User: What surface does the binder cover on this target, a tail protein from a viral metagenome?
Target: MSDWTDTAKRLAAHPRFAWLDGMAVAVGSSSVRLSSVSATAFNRDGLDAPEYPCLTDWATVGVLLGMLHDAAPGMCFDEPDPHAYRCRAGMGSIAFTGVGRWPGTAVALVLLRVWGDAG
Starting design, an 89-residue minibinder: MSRKRRRRERAKREIREAFEEMIREASENITEDEKEFVRSSVDAAVESRNPLGSYYALILMARFLAKKAGKDEEEAVEKIKELIRKLTQ

Folding the sequences together gives this model.
């Protein structure tokens, strides 16, 4: 079990999460790259949806940052130490920071905080 | 093929070529898996219909590779931004 897959599953289960073009995702025992057509189908169909986005994939991280930009436009992302990726976003006077060994983990943690439990 | 499509395909090729050069410059400090992650993500980004996501992916990879190569991160980012402008025109 990878240290990022639990976070990826939490992200995929969030009501505000959507499958989007460009994500690399896990479906069963396989990994696939989503197109706009396949992403639309997975968002619609539920039962055959990917299990989680691949947080180690740079294109997927870009898509997640796009989601974060839409939710909290003042976000930033860096790597202050080797393999210690940091994402930060503010909502008014509150700031959220996510840190992870993988870049997608850092972004996902902030997205989950920005979106909140209610979705 | 229209002039707009030819310009866009040239821009995609230029982006791929820039990233192959940056991968070579960083090669002593990144793993073979990291090289493949970058290549796969560059391919996805240049073909994507999600321009904001593609922009972030390409910029972050440019910083990552420049950092690993011991090169100026902002110079690498500005080079890639210029190529992205060609892709979106």
């Amino acid at each position: 079990m990878s240290d990022w897959t639990d976070t990826a599953k939490r992200l995929a289960a969030h009501p505000r999460f959507a499958w989007l073009d460009g994500m690399a995702v896990a479906v069963g025992s396989s990994s696939v790259r989503l197109s706009s057509v396949s992403a639309t189908a997975f968002n619609r169909d539920g039962l055959d949806a990917p299990e989680y986005p691949c947080l180690t994939d740079w294109a997927t991280v870009g898509v997640l940052l796009g989601m974060l930009h839409d939710a909290a436009p003042g976000m930033c992302f860096d790597e202050p130490d080797p393999h210690a990726y940091r994402c930060r976003a503010g909502m008014g006077s509150i700031a959220f920071t996510g840190v992870g060994r993988w870049p997608g983990t850092a972004v996902a943690l902030v997205l989950l905080r920005v979106w909140g439990d209610a979705g | 093929m229209s002039r707009k499509r030819r310009r866009r395909e040239r821009a995609k090729r230029e982006i791929r070529e820039a990233f192959e050069e940056m991968i070579r410059e960083a090669s002593e400090n990144i793993t073979e898996d990291e090289k493949e992650f970058v290549r796969s993500s560059v391919d996805a980004a240049v073909e994507s219909r999600n321009p904001l996501g593609s922009y972030y992916a390409l910029i972050l990879m440019a910083r990552f590779l420049a950092k690993k190569a011991g090169k100026d991160e902002e110079e690498a980012v500005e080079k890639i931004k210029e190529l992205i402008r060609k892709l979106t025109q």

Model: It covers a helical stretch of the target from W58 to D70, bordered by strand residues R33 and F77 and loop residues D21, D57 and E79. The binder meets it with helices 2 and 3 and the loop between them. All structures and outcomes here are computed predictions, untested by experiment.

User: Take the starting design as the reference. Does the pair of binder replacements N50H/K67G undermine what it already does well?

Model: Yes, predicted binding is far worse. Binder K67, on helix 3, makes a salt bridge and a backbone hydrogen bond with target E79, and glycine loses both. New contacts from loop residue H50 to target L20, and from binder F37 to target T56 and D57, apparently cannot compensate.

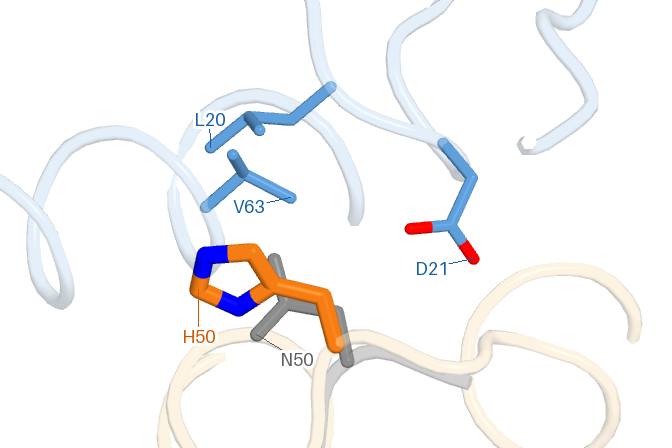
N50H near target L20, D21 and V63, with the old side chain gray, the new one orange and target residues blue. Each close-up shows one of several predicted models, with close polar atoms joined by dashes; the text follows the consensus of the predictions, so the two can differ.

User: Does S40E/A57N help or hurt?

Model: It hurts badly in the prediction, leaving no reliable placement. Binder S40, on helix 2, hydrogen-bonds to target R33, while binder A57, on helix 3, grazes target W58, A59 and G62. Glutamate could in principle pair with arginine, but either larger side chain may crowd the interface.

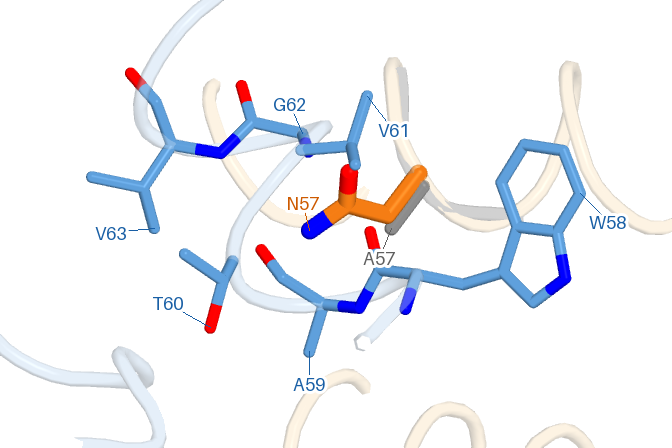
A57N, overlaid on the earlier pose, near target W58, A59 and G62.

User: Does N50D/L60R weaken binding?

Model: Yes, sharply in the model, and the binder's position becomes uncertain. Binder N50 makes little contact, whereas L60, on helix 3, nestles against target W58, L65 and F77. Burying a charge among these hydrophobic residues is the likelier problem.

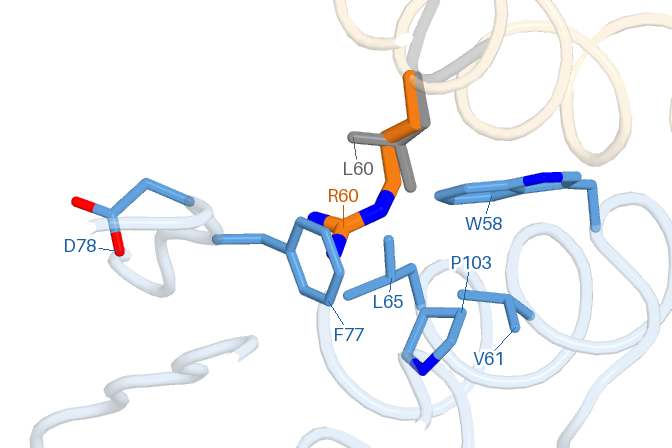
L60R, overlaid on the earlier pose, near target W58, L65 and F77.

User: In deciding what to keep, should I expect M61A/K67L to bind worse than the reference?

Model: Yes, it is predicted to be far worse, with no dependable arrangement. Binder M61, on helix 3, rests against target W58. Alanine offers that ring less surface, and leucine cannot reproduce the lysine's salt bridge to target E79. Either loss could matter.

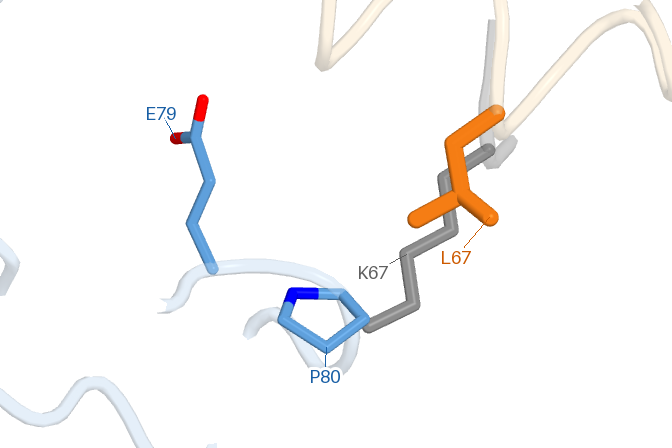
K67L beside target E79 and P80.

User: What does Y56F/L60V/T88N do to binding?

Model: It strengthens predicted binding. Binder F56, on helix 3, keeps the tyrosine's contacts with target G62, L65, G66, H69 and M75, minus the hydrogen bond to H69. V60 still meets target W58 and F77 but no longer L65. Position 88, on helix 4, stays off the interface, and binder S40 loses its bond to target R33. These losses do not explain the gain, and no single replacement can take credit. All three carry forward as the new reference.

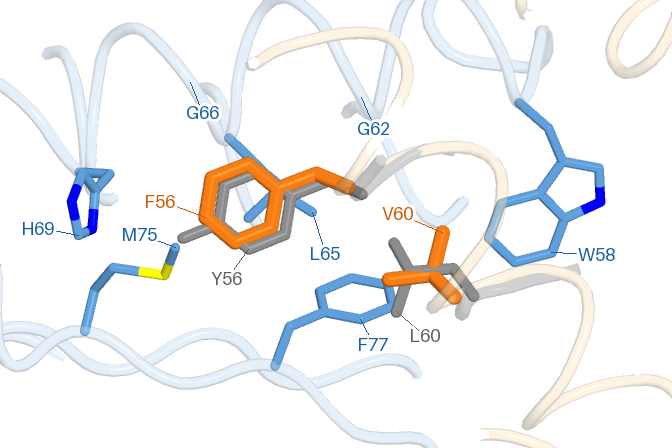
Y56F and L60V against target W58, L65, H69, M75 and F77.

User: Does V38L/S41L/L52I undermine that reference?

Model: Yes, severely: the prediction finds no convincing fit. Binder V38 only brushes target W58, and L52 lies against target G66. S41, on helix 2, hydrogen-bonds to target D57 and the backbone of W58 and A59. Leucine is bulkier and has no hydroxyl, making S41L the main suspect.

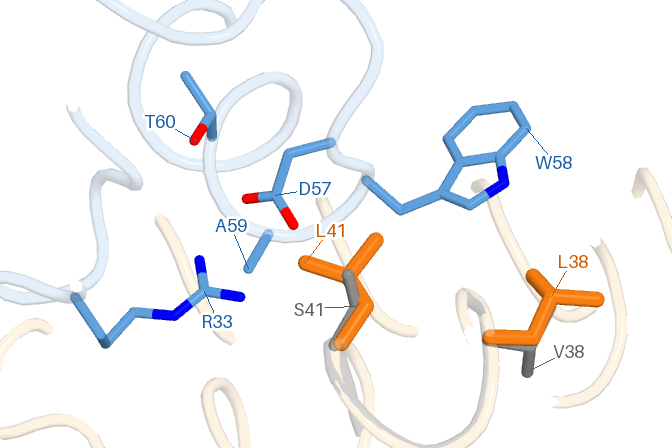
S41L and V38L, overlaid on the earlier pose, near target D57, W58 and A59.

User: Is A44E/N50Y/F64M a help or a hindrance?

Model: A large predicted hindrance, with no settled binding position. In the reference, binder A44 sits against target R33, F64 against target W58, and N50 at the margin. Enlarging the alanine or losing the aromatic ring could each disturb the fit, but this candidate cannot separate the causes.

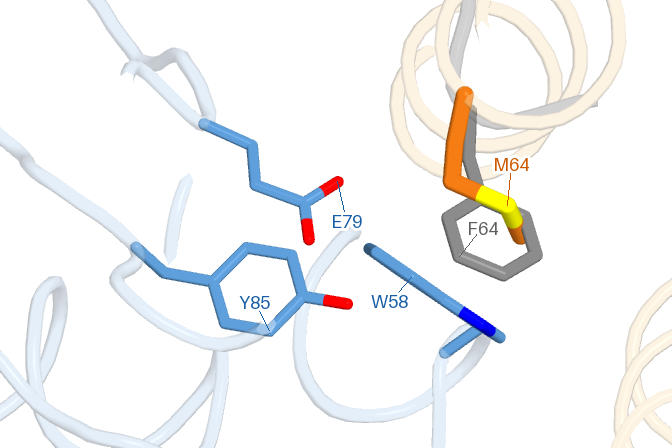
F64M, overlaid on the earlier pose, near target W58, E79 and Y85.

User: Is binding weaker with E34R/S40N/S48A?

Model: Yes, it is predicted to be much weaker, and the placement is unreliable. Binder E34 and S40 only skim target H83 and R33, respectively. Binder loop residue S48 hydrogen-bonds to target D21, which alanine's side chain cannot do, though the charge reversal at 34 may also contribute.

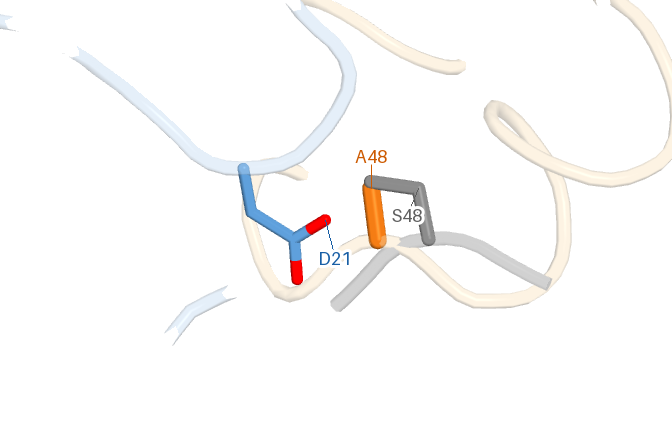
S48A beside target D21.

User: Should S40A/L52P bind worse than the reference?

Model: Yes, far worse by prediction, with no trustworthy complex. Binder S40 has little contact to lose here. L52 covers target G66 from near the start of helix 3, where proline may distort the backbone as well as shrink the contact.

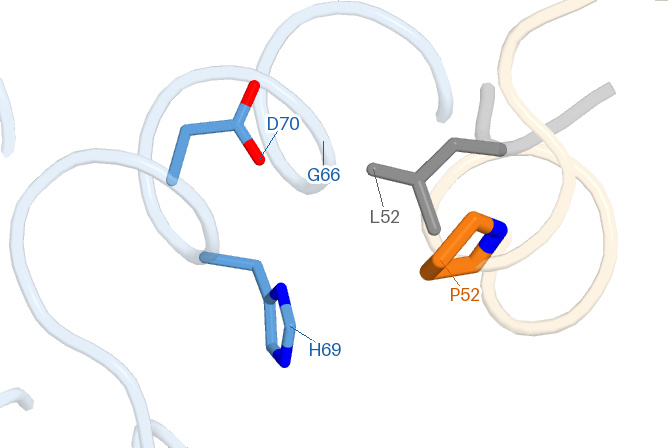
L52P near target G66, H69 and D70.

User: What does S40Y/R49Y/L52I do?

Model: Nothing notable; predicted binding holds steady. Binder Y40 gains contact with target R33, while Y49 loses the loop's backbone hydrogen bond to target D21, and I52 only grazes target G66. Gains and losses may cancel, and the reference stays. Tolerance of L52I here suggests that V38L or S41L caused the earlier setback.

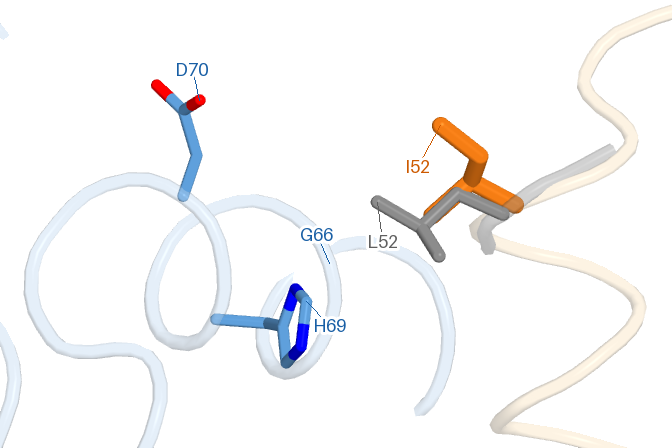
L52I near target G66, H69 and D70.

User: Does E34N/S41A/S48N undermine the reference?

Model: Yes, predicted binding falls steeply. Binder A41 still touches target W58 and A59 but makes none of the serine's hydrogen bonds. N48 loses the bond to target D21, and N34 has no lasting contact. Since alanine adds no bulk, missing polar bonds are a plausible cause.

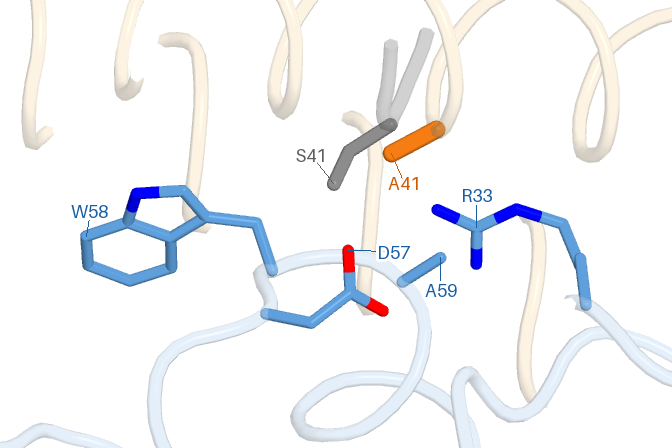
S41A near target R33, D57, W58 and A59.

User: Does S40L/A44Q help or hurt?

Model: It hurts predicted binding greatly. Binder L40 makes no consistent contact. Q44 reaches target G22 as well as R33, but binder S41 loses its hydrogen bond to the target W58 backbone. The longer side chain may nudge helix 2 out of position.

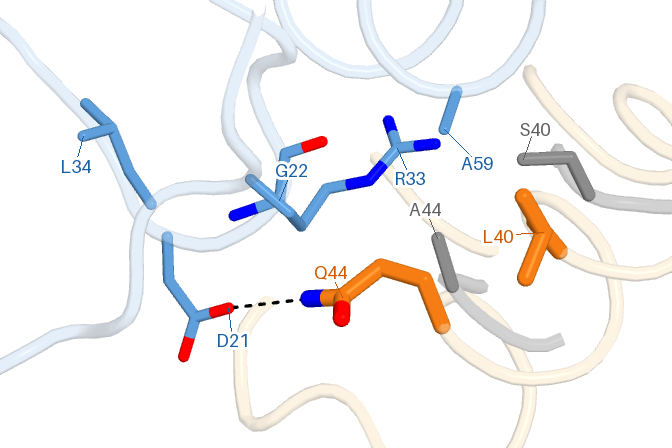
A44Q and S40L near target G22, R33 and A59.

User: Does E34R/V38L/M61R weaken binding?

Model: Yes, heavily in the model, which cannot place the binder with confidence. Binder M61 leans on target W58, and V38 lies at that residue's edge, so added charge and bulk may disrupt its surroundings. E34R and V38L also occur in earlier poorly ranked candidates, so blame cannot fall on M61R alone.

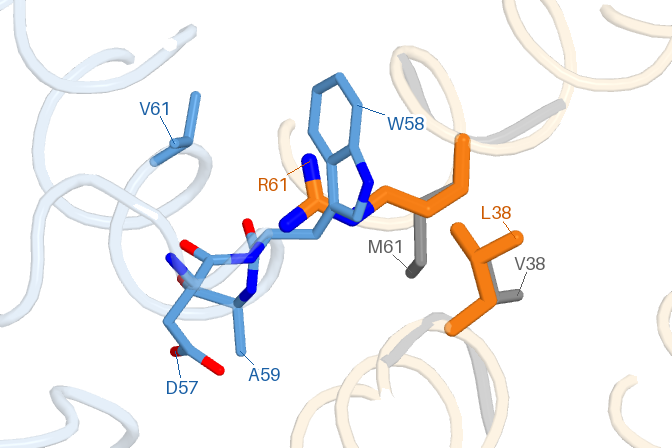
M61R and V38L, overlaid on the earlier pose, near target D57, W58 and A59.

User: Should I expect R8K/F37N to bind worse than the reference?

Model: No, it is predicted to bind better. Binder F37, on helix 2, has no stable target contact, whereas N37 hydrogen-bonds to the backbone of target T56 and W58 and rests against W58. Binder S40 also regains its bond to target R33. Position 8, on helix 1, stays away from the target, so an amide satisfying exposed backbone is the likelier source of the gain. Both replacements join the reference.

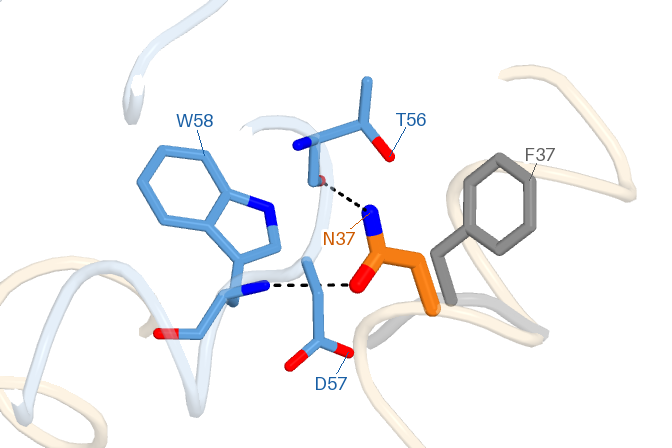
F37N beside target T56, D57 and W58.

User: What does S41M/F56S/K68N do to binding?

Model: It weakens predicted binding drastically, leaving the arrangement unresolved. Three binder features go together: the S41 hydroxyl that bonds around target D57, the F56 ring over the target helix, and the K68 charge that pairs with target E79. Any could account for the drop.

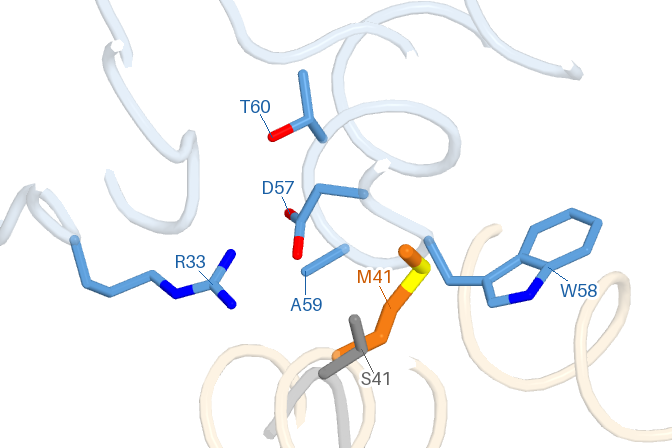
S41M, overlaid on the earlier pose, near target D57, W58 and A59.

User: Does L52T/F56Y undermine what the reference does well?

Model: No, it keeps pace in the prediction. Binder Y56 retains the ring's contacts and restores the hydrogen bond to target H69, while T52 largely withdraws from target G66. Either aromatic residue seems workable at 56. The reference is unchanged.

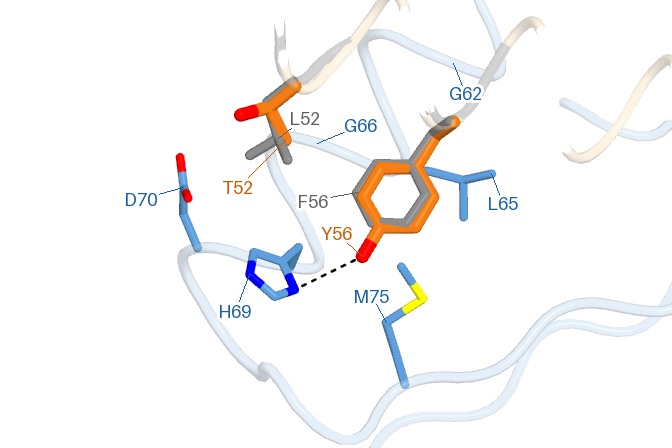
F56Y and L52T near target G62, L65, G66, H69 and M75.

User: Does G53H/F64Y/K68Y help or hurt?

Model: Neither, by prediction. On binder helix 3, H53 gains contact with target V63, and Y64 keeps a ring against target W58. Y68 trades a salt bridge for hydrogen bonds and close contact with target E79 and H83. Binder L52 and K67 also settle against target H69 and E79, respectively, but binder R49 loses its bond to target D21. The added contacts bring no clear benefit, so the reference stands.

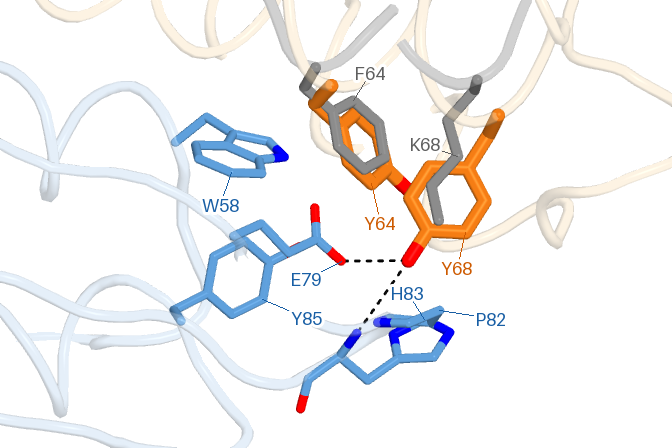
K68Y and F64Y near target W58, E79 and H83.

User: Does S41Q/F56V weaken binding?

Model: Yes, the predicted loss is large, and no clear placement emerges. Glutamine is polar but probably too long for the snug site of binder S41. Valine is hydrophobic but probably too small to span target G62 to M75 as binder F56 does.

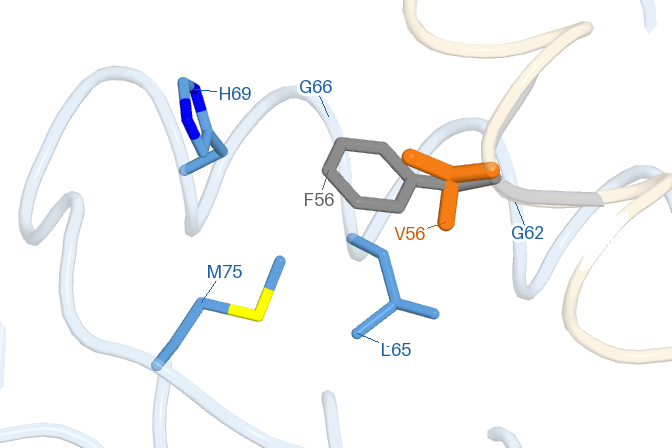
F56V, overlaid on the earlier pose, near target G62, L65, G66, H69 and M75.

User: Should R49E/P51K bind worse than the reference?

Model: No, it is predicted to be about the same. Binder E49 keeps the backbone hydrogen bond to target D21 and adds a bond to target S36, perhaps offsetting the like charge now near D21. Position 51, on helix 3, stays off the interface. Neither replacement is kept.

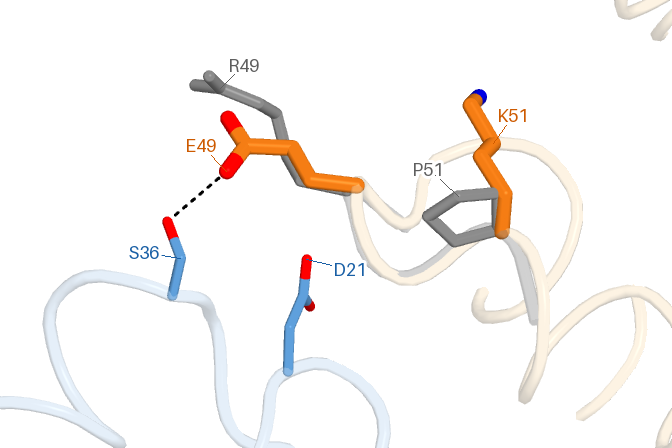
R49E and P51K, with target D21 and S36.

User: Which design is best overall, and what does this target want?

Model: The best carries R8K/F37N/Y56F/L60V/T88N. Its predicted binding is far better than the starting design's, and its interface is modelled with confidence.
Final design: MSRKRRRKERAKREIREAFEEMIREASENITEDEKENVRSSVDAAVESRNPLGSYFALIVMARFLAKKAGKDEEEAVEKIKELIRKLNQ

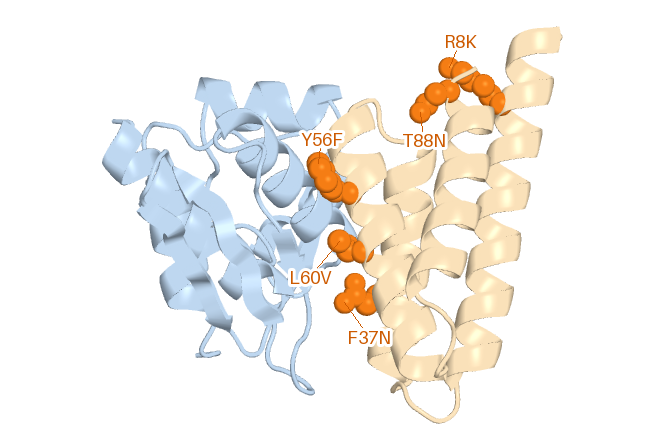
The final complex, with the target pale blue, the binder pale orange and side chains that differ from the start as orange spheres.

The predictions favor short polar side chains on binder helix 2: asparagine at 37 and serine at 41, bonding to target D57 and the surrounding backbone. On helix 3, they favor an aromatic ring at 56 over target G62 and G66, and hydrophobic V60, M61 and F64 around target W58, with tyrosine also tolerated at 64. At the rim, they favor keeping binder A44 small beside target R33, and K67 and K68 facing target E79, although tyrosine can serve at 68. Binder positions 40, 49 and 52 accept some variation.

Because replacements come in groups, the warnings are inferences. The predictions argue against replacing binder S41, S48 or K67, shrinking the ring at 56, enlarging 44, placing proline at 52, or putting arginine at 60 or 61.